# A nanobody against the phosphocarrier protein HPr

The target is the phosphocarrier protein HPr from Planctomycetaceae: MQESVCRQNVTVKMKQGLHLRPISEIVRISRNYACDFKISNGSRSGNAKEIYDLLELKAMPETELVLEANGDDANKLIEEIVSFFESGYKKFEETIDPSD

The starting nanobody, numbered sequentially rather than by an antibody scheme: QVQLVESGGGLVQAGGSLRLSCGASGTSVDDVLIGWYRQASGKQRELVASIFFDDLTEYADSVKGRFTISRDNAKNTVYLQMNSLKPEDTAVYYCKAIQSEGYDFLSYWGQGTQVTVSS

Backbone model:
């Protein structure tokens, strides 16, 4: 049968880039879905259900990331992740001050 | 300076329990990713359990259901409760903290504590 494969690009809008707080939220969202989910930053890629994989992306501000999800709920997962990158990330910017 | 100090290791019989502690200074344990790793003689260091914001946790398959990681923010300490211990759990256990520096990350290790499980 045909696989449910979703692929989407998102941009890192966080002023500090993809830091620990948004990474933990991406993992939390991803774990609510049974499908496979990979995020890529050029040649760096990782399983988005694994915190340590996402640490290795090292995505700076304005980086374009590739989202790839495969499974029955892939569309729903991608929609929620895109929503996070478009607006949901902002709640973590208010709680994280780039002070010394 | 982030510093981590492990404690609670020792000798225990198979089936027993131990609780490891990782006391942190120079950071709050709720601002970093804390992981417990172990290294058996002649083997590579492996992740055992980790804890992050809002109790987001991960466990190695070999310890699921037996080990529990937890955090006490008031004591700035992370614990690893180890139950139903097996000889295969014998290793030096290390605490690791990962701190964000924007999109890059800094790692800090403790000195390790020996856990020996006798049959």
């Amino acid at each position: 049968m045909q696989e449910s494969v979703c692929r989407q690009n998102v941009t890192v809008k966080m002023k500090q880039g993809l830091h620990l707080r948004p990474i933990s939220e991406i993992v939390r969202i991803s774990r609510n879905y049974a499908c496979d989910f990979k995020i890529s930053n050029g040649s760096r890629s990782g399983n988005a259900k694994e915190i340590y994989d996402l640490l290795e992306l090292k995505a700076m501000p304005e980086t374009e990331l590739v989202l790839e999800a495969n499974g029955d709920d892939a569309n729903k997962l991608i929609e929620e992740i895109v929503s996070f990158f478009e607006s949901g990330y902002k709640k973590f910017e208010e709680t994280i001050d780039p002070s010394d | 300076q982030v510093q981590l100090v492990e404690s609670g290791g020792g000798l225990v019989q198979a089936g027993g329990s131990l609780r490891l502690s990782c006391g942190a200074s120079g950071t709050s344990v709720d601002d970093v990713l804390i992981g417990w790793y172990r290294q058996a003689s002649g083997k590579q260091r492996e992740l055992v359990a980790s804890i992050f914001f809002d109790d987001l946790t991960e466990y190695a398959d070999s310890v699921k259901g037996r080990f529990t990681i937890s955090r006490d923010n008031a004591k700035n300490t992370v614990y690893l409760q180890m139950n139903s211990l097996k000889p295969e759990d014998t290793a030096v256990y290390y605490c690791k903290a990962i701190q964000s520096e924007g999109y890059d990350f800094l790692s800090y290790w403790g000195q390790g504590t020996q856990v020996t499980v006798s049959s």

Every structure here, and the effect of every mutation, is inferred from a model's predictions rather than measured.

## Along CDR2 and CDR3

Our first mutant combines Leu56Ser and Tyr103Phe, and it scores far below the starting design, our initial template. Leu56, in CDR2, rests against the target's Ser24, Val27, Arg31 and Ile51, while Tyr103, in CDR3, lies along target loops at Gly17 and Lys58 to Pro61. The model cannot place the mutant confidently. Losing leucine's nonpolar bulk is a plausible cause, but the two mutations cannot be separated.

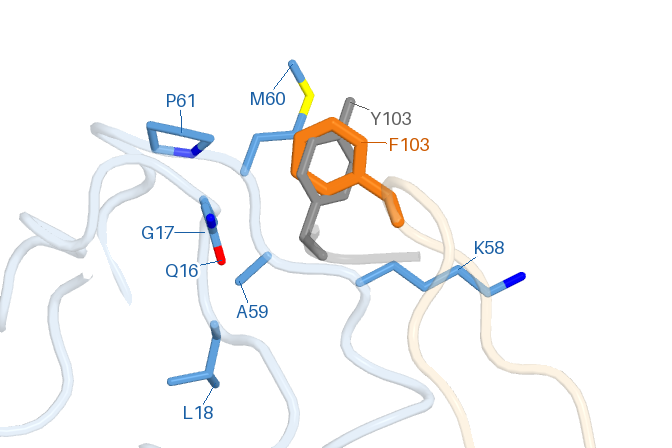
Tyr103Phe near the target's Gln16, Gly17 and Lys58 to Pro61, with the old side chain gray, the new one orange and target residues blue. In every panel, a dashed line is a polar contact in that particular model; some don't hold up in repeat predictions, and the text doesn't count them.

Next, Thr57Gln scores level with the template, so we keep threonine. Both residues make a backbone hydrogen bond to the target's Arg31, which probably explains why the side chain matters little.

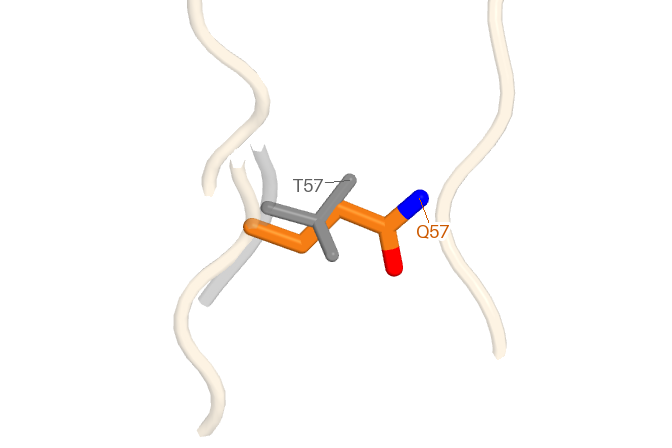
Thr57Gln, with no target residue near enough to be drawn.

With Ser50Leu and Phe53Gln, the nanobody is far less likely to bind, by the model. In the template, Ser50 sits against the target's Tyr52, and Phe53 covers its Leu20 and Arg21. No reliable pose emerges for the mutant, so crowding at the first site and lost aromatic packing at the second both remain guesses.

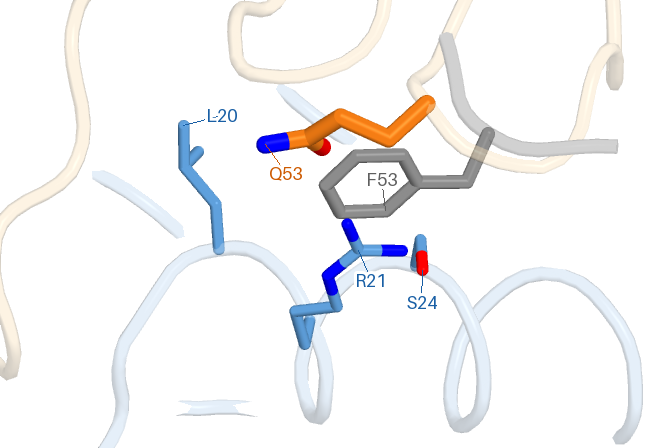
Phe53Gln, laid onto the earlier design's pose, beside the target's Leu20, Arg21 and Ser24.

Ser100Asp is expected to enhance affinity, and this mutant becomes the template. Like serine, the CDR3 aspartate touches the target's Leu20 and hydrogen-bonds to its backbone, but it also reaches the neighboring His19. Target Leu20 lies near the start of a helix, where free backbone NH groups often welcome a carboxylate, and that may explain the gain.

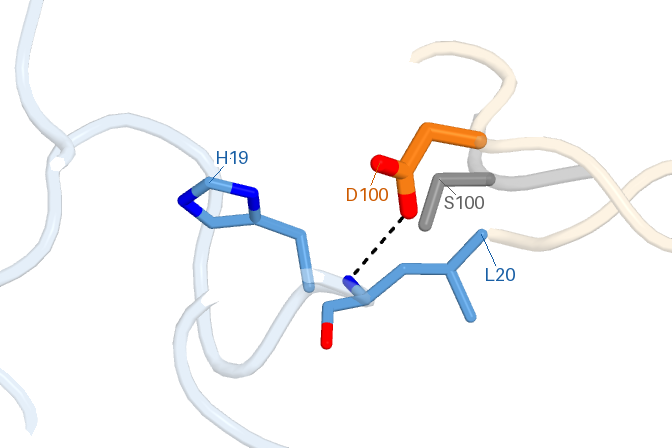
Ser100Asp with the target's His19 and Leu20.

## Around the target's Leu20

Together, Gly35Ile, Asp100Ala, Gly102Gln and Phe105His score far below the template. Alanine gives up the hydrogen bond to target Leu20 and the contact with His19. Phe105 spans the target's His19, Leu20 and Leu55, whereas histidine keeps only Leu55. Gln102 adds contact with target Gln16 and Ile35 remains marginal, so the losses around Leu20 are the likelier cause.

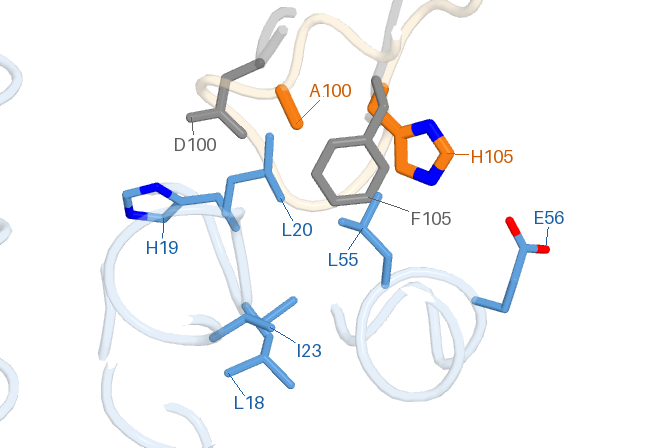
Phe105His and Asp100Ala near the target's His19, Leu20 and Leu55.

A mutant carrying Gly35Ala, Phe52Met, Phe53His and Phe105Leu is less likely to bind, by the model. Met52 preserves the phenylalanine's contacts, and Ala35 only grazes the target. But His53 and Leu105 both let go of target Leu20, which suggests that these smaller side chains cover it less well than phenylalanine.

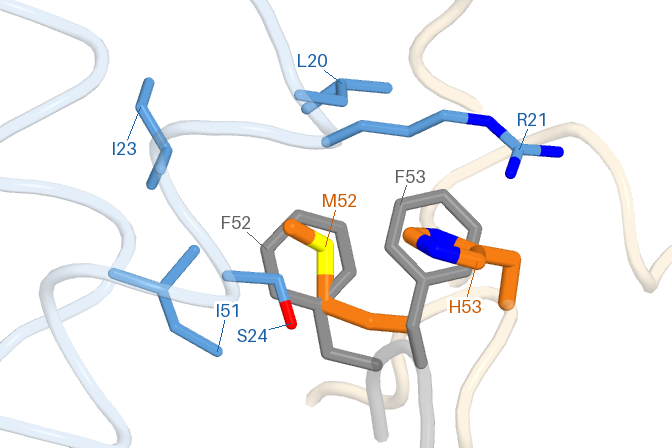
Phe52Met and Phe53His near the target's Leu20, Arg21, Ser24 and Ile51.

Now take Phe52Leu, Glu58Gln, Gln99Glu and Tyr103Leu, which score above the template and are all carried forward. Glu58 has a salt bridge to the target's Arg31, but also sits near the like charge of its Glu50. Glutamine gives up the bridge and turns that likely repulsion into a hydrogen bond. Leu52 still meets the target's Leu20 and Ser24, Leu103 keeps the tyrosine's contacts, and Glu99 stays peripheral. Charge relief is an attractive explanation, though this mutant does not isolate it.

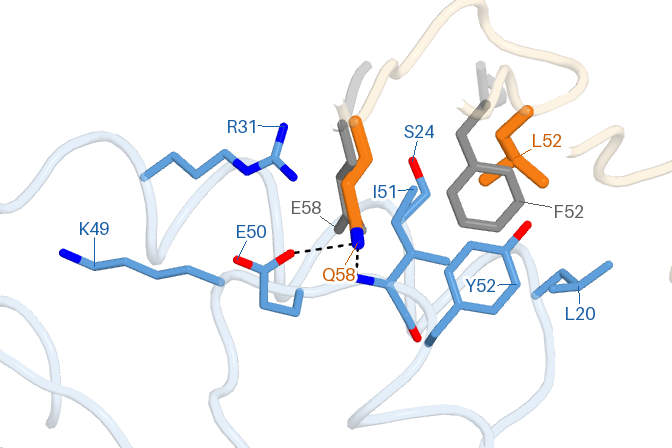
Glu58Gln and Phe52Leu among the target's Leu20, Ser24, Arg31, Glu50 and Ile51.

The combination of Leu56Ile, Ile98Phe, Gly102Asp and Phe105Asp is expected to reduce affinity sharply. Ile56 loses the target's Ser24, and Asp105 withdraws from its His19, Leu20 and Leu55. Phe98 does reach those two leucines, while Asp102 makes little contact. Replacing a well-packed ring with a charge at 105 may be the largest cost.

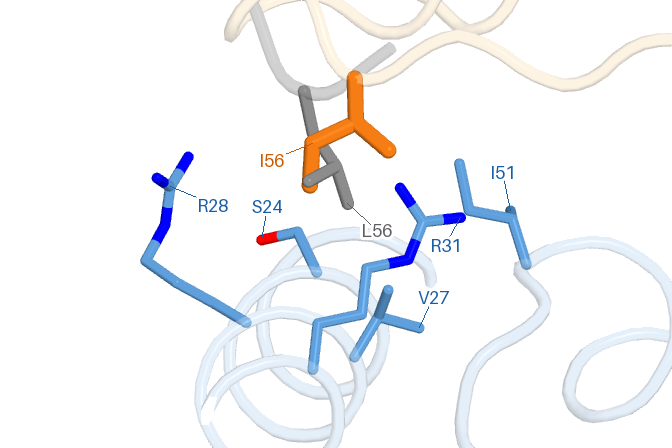
Leu56Ile beside the target's Ser24, Val27, Arg28 and Ile51.

## Facing the target's Arg21 and Arg28

Ser50Ala with Asp54Glu makes the nanobody more likely to bind, by the model, and gives us a new template. Alanine keeps serine's contact with target Tyr52. Asp54 has a salt bridge to the target's Arg28 and a hydrogen bond to its Ser24; the longer glutamate pairs with its Arg21 instead, keeping the backbone bond to Arg28. Either the new pairing or a less polar neighbor for the tyrosine could be responsible.

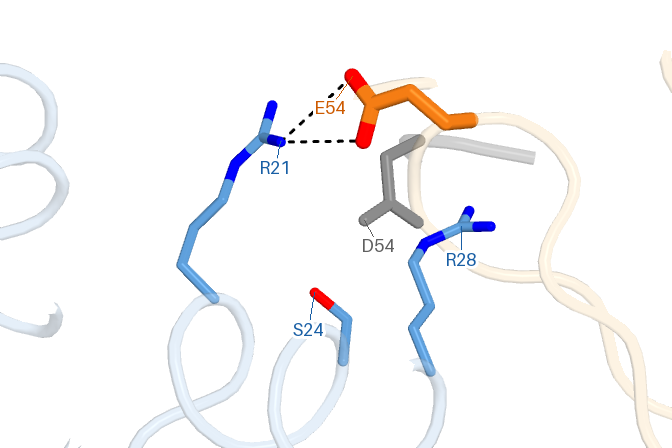
Asp54Glu with the target's Arg21, Ser24 and Arg28.

The Ser28Leu and Phe53Pro mutant scores below this template. Binder position 28, in CDR1, has no lasting contact with either side chain. Proline at 53, however, loses the packing on the target's Leu20 and Arg21 and the backbone bond to its Arg28, making it the stronger suspect.

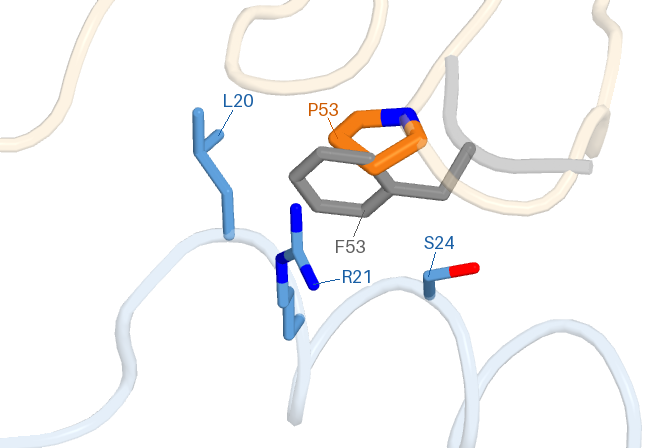
Phe53Pro near the target's Leu20, Arg21 and Ser24.

For Phe53Trp, Asp55Trp, Glu99Leu and Phe105Trp, we expect a large reduction in affinity. Trp55 gains contact with target Arg28, and Leu99 stays clear of the interface. Yet Trp53 and Trp105 both lose target Leu20, and the binder's Leu52 comes away from the target's Ser24 and Ile51. Larger rings apparently do not guarantee a closer fit.

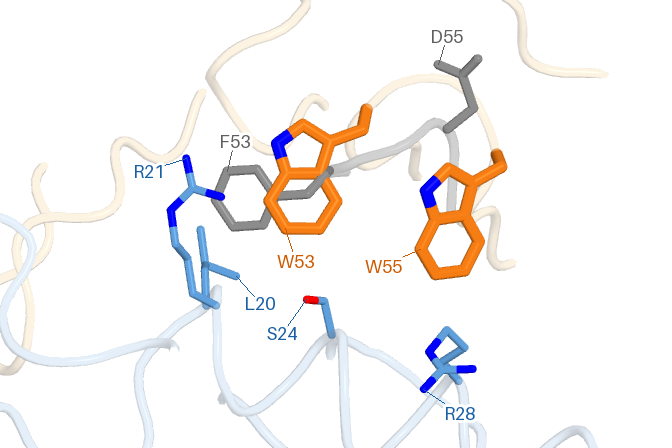
Phe53Trp and Asp55Trp near the target's Leu20, Arg21, Ser24 and Arg28.

Leu33Met, Glu54Asp, Gly102Asp and Phe105Arg together score below the template. In CDR1, Met33 retains the target's Leu20 and Tyr52 but loses its Ile51. Asp54 returns to the target's Ser24 and Arg28, while neither Asp102 nor Arg105 holds a stable contact. The binder's Asp100 gains a salt bridge to target Arg21, seemingly too little to replace the lost packing.

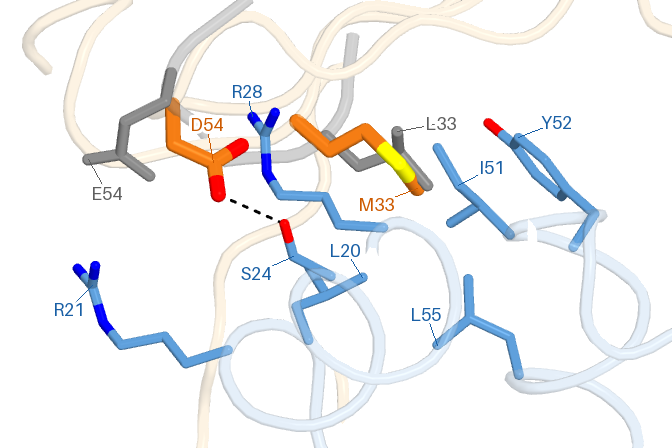
Leu33Met and Glu54Asp near the target's Leu20, Arg21, Arg28, Ile51 and Tyr52.

A nanobody with Phe53Lys, Thr57Trp, Ile98Lys and Phe105Met is much less likely to bind, by the model. Lys53 trades aromatic packing for a positive charge beside the target's Arg21, a probable repulsion. Trp57 keeps the backbone bond to target Arg31, and Lys98 still touches target Leu55, now bringing a charge toward that nonpolar side chain. Met105 holds the target's Leu20 and Leu55 but misses His19.

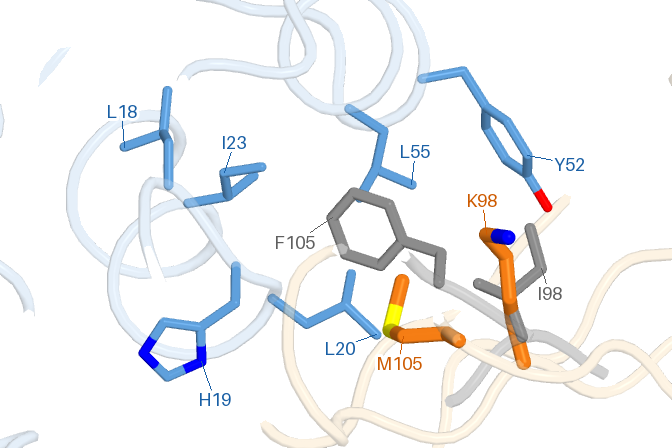
Phe105Met and Ile98Lys near the target's His19, Leu20, Tyr52 and Leu55.

## From the target's Ile51 to its loops

Leu52Phe, a single reversion, is expected to reduce affinity. Leucine fits against the target's Ser24 and Ile51, whereas phenylalanine keeps Ser24 but leaves Ile51 for Leu20 and Arg21. Hydrogen bonds from the binder's Tyr37 to target Tyr52, and from its Glu54 to target Arg28, also disappear. Leucine is favored in this template, perhaps because the ring displaces its neighbors.

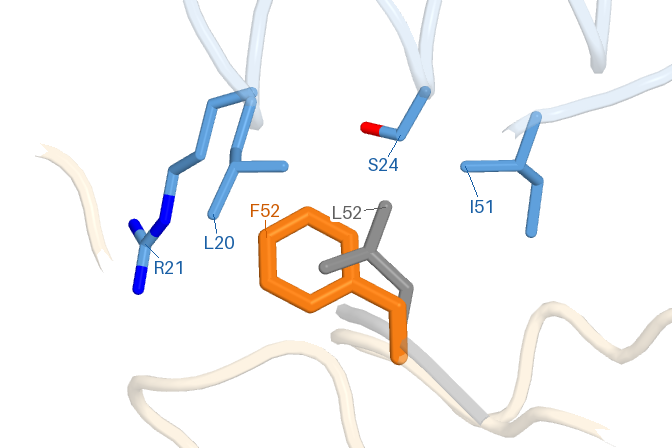
Leu52Phe among the target's Leu20, Arg21, Ser24 and Ile51.

Pairing Leu56Lys with Leu103Val scores well below the template, a large drop. Lysine abandons the target's Ser24, Val27 and Ile51 and brings a like charge to its Arg28, which loses its bonds to the CDR2 backbone. Valine shifts from the target's Gln16 and Pro61 to Gly17, Lys58 and Met60. The lysine looks the more disruptive, although it is not tested alone.

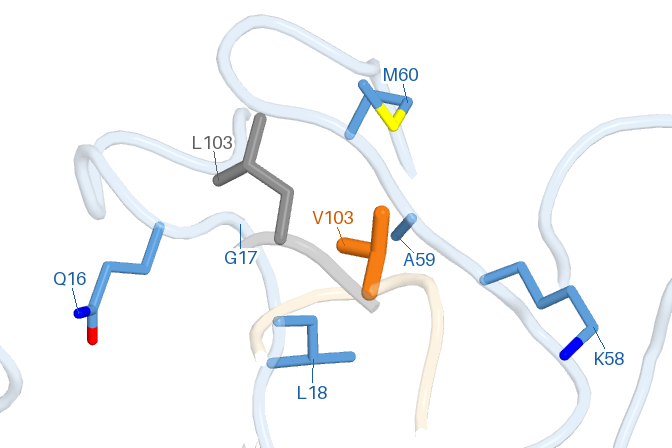
Leu103Val, with the old binder laid onto the new pose, near the target's Gln16, Gly17, Lys58 and Met60.

With Leu33Ile, Phe53Ile, Leu56Pro and Leu103Arg, expected affinity falls steeply. Ile33 loses target Tyr52, and Pro56 retains only target Arg28 of leucine's partners. Ile53 still covers the target's Leu20 and Arg21, and Arg103 still lies along its loops. The binder's Ala50 and Gln58 also lose packing, suggesting a looser hold on the target's Glu50 to Tyr52.

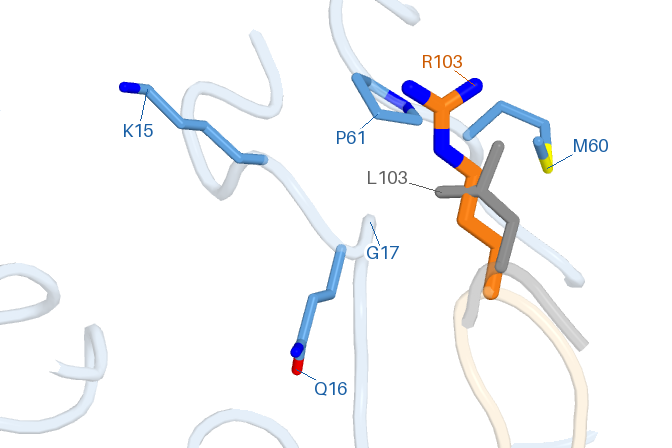
Leu103Arg near the target's Gln16, Met60 and Pro61.

## What the predictions favor against HPr

The best design carries Ser50Ala, Phe52Leu, Asp54Glu, Glu58Gln, Gln99Glu, Ser100Asp and Tyr103Leu. It scores far above the start, with a confidently predicted interface.

Its sequence is: QVQLVESGGGLVQAGGSLRLSCGASGTSVDDVLIGWYRQASGKQRELVAAILFEDLTQYADSVKGRFTISRDNAKNTVYLQMNSLKPEDTAVYYCKAIEDEGLDFLSYWGQGTQVTVSS

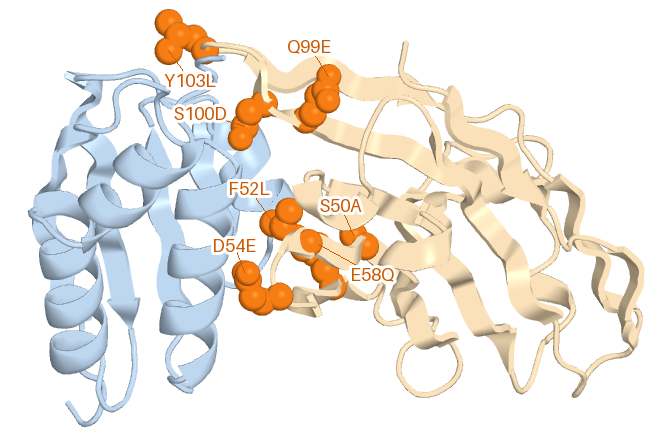
The final complex, with the target pale blue, the binder pale orange and side chains that differ from the start as orange spheres.

The predictions favor a closely fitted nonpolar center. Phenylalanines at binder positions 53 and 105 cover the target's Leu20, and leucines at 33, 52 and 56 meet its Ile51. Every mutant replacing Phe53, Leu56 or Phe105 scores lower, though always with other mutations present. The target's Tyr52 is surrounded by the binder's Leu33, Tyr37, Leu47 and small Ala50, while binder Ile98 and Leu103 reach target Leu55 and Pro61, respectively.

Around that center, the model favors aspartate at 100 for the target's Leu20 backbone, glutamate at 54 for its Arg21, and neutral glutamine at 58 beside its Glu50. Only the preferences for Asp100 and Leu52 rest on single mutations, as does the tolerance for glutamine at 57.

The predictions argue against positive charges facing the target's Arg21 and Arg28, prolines at binder positions 53 and 56, charged residues at 105, and extra bulk at 52 or 53.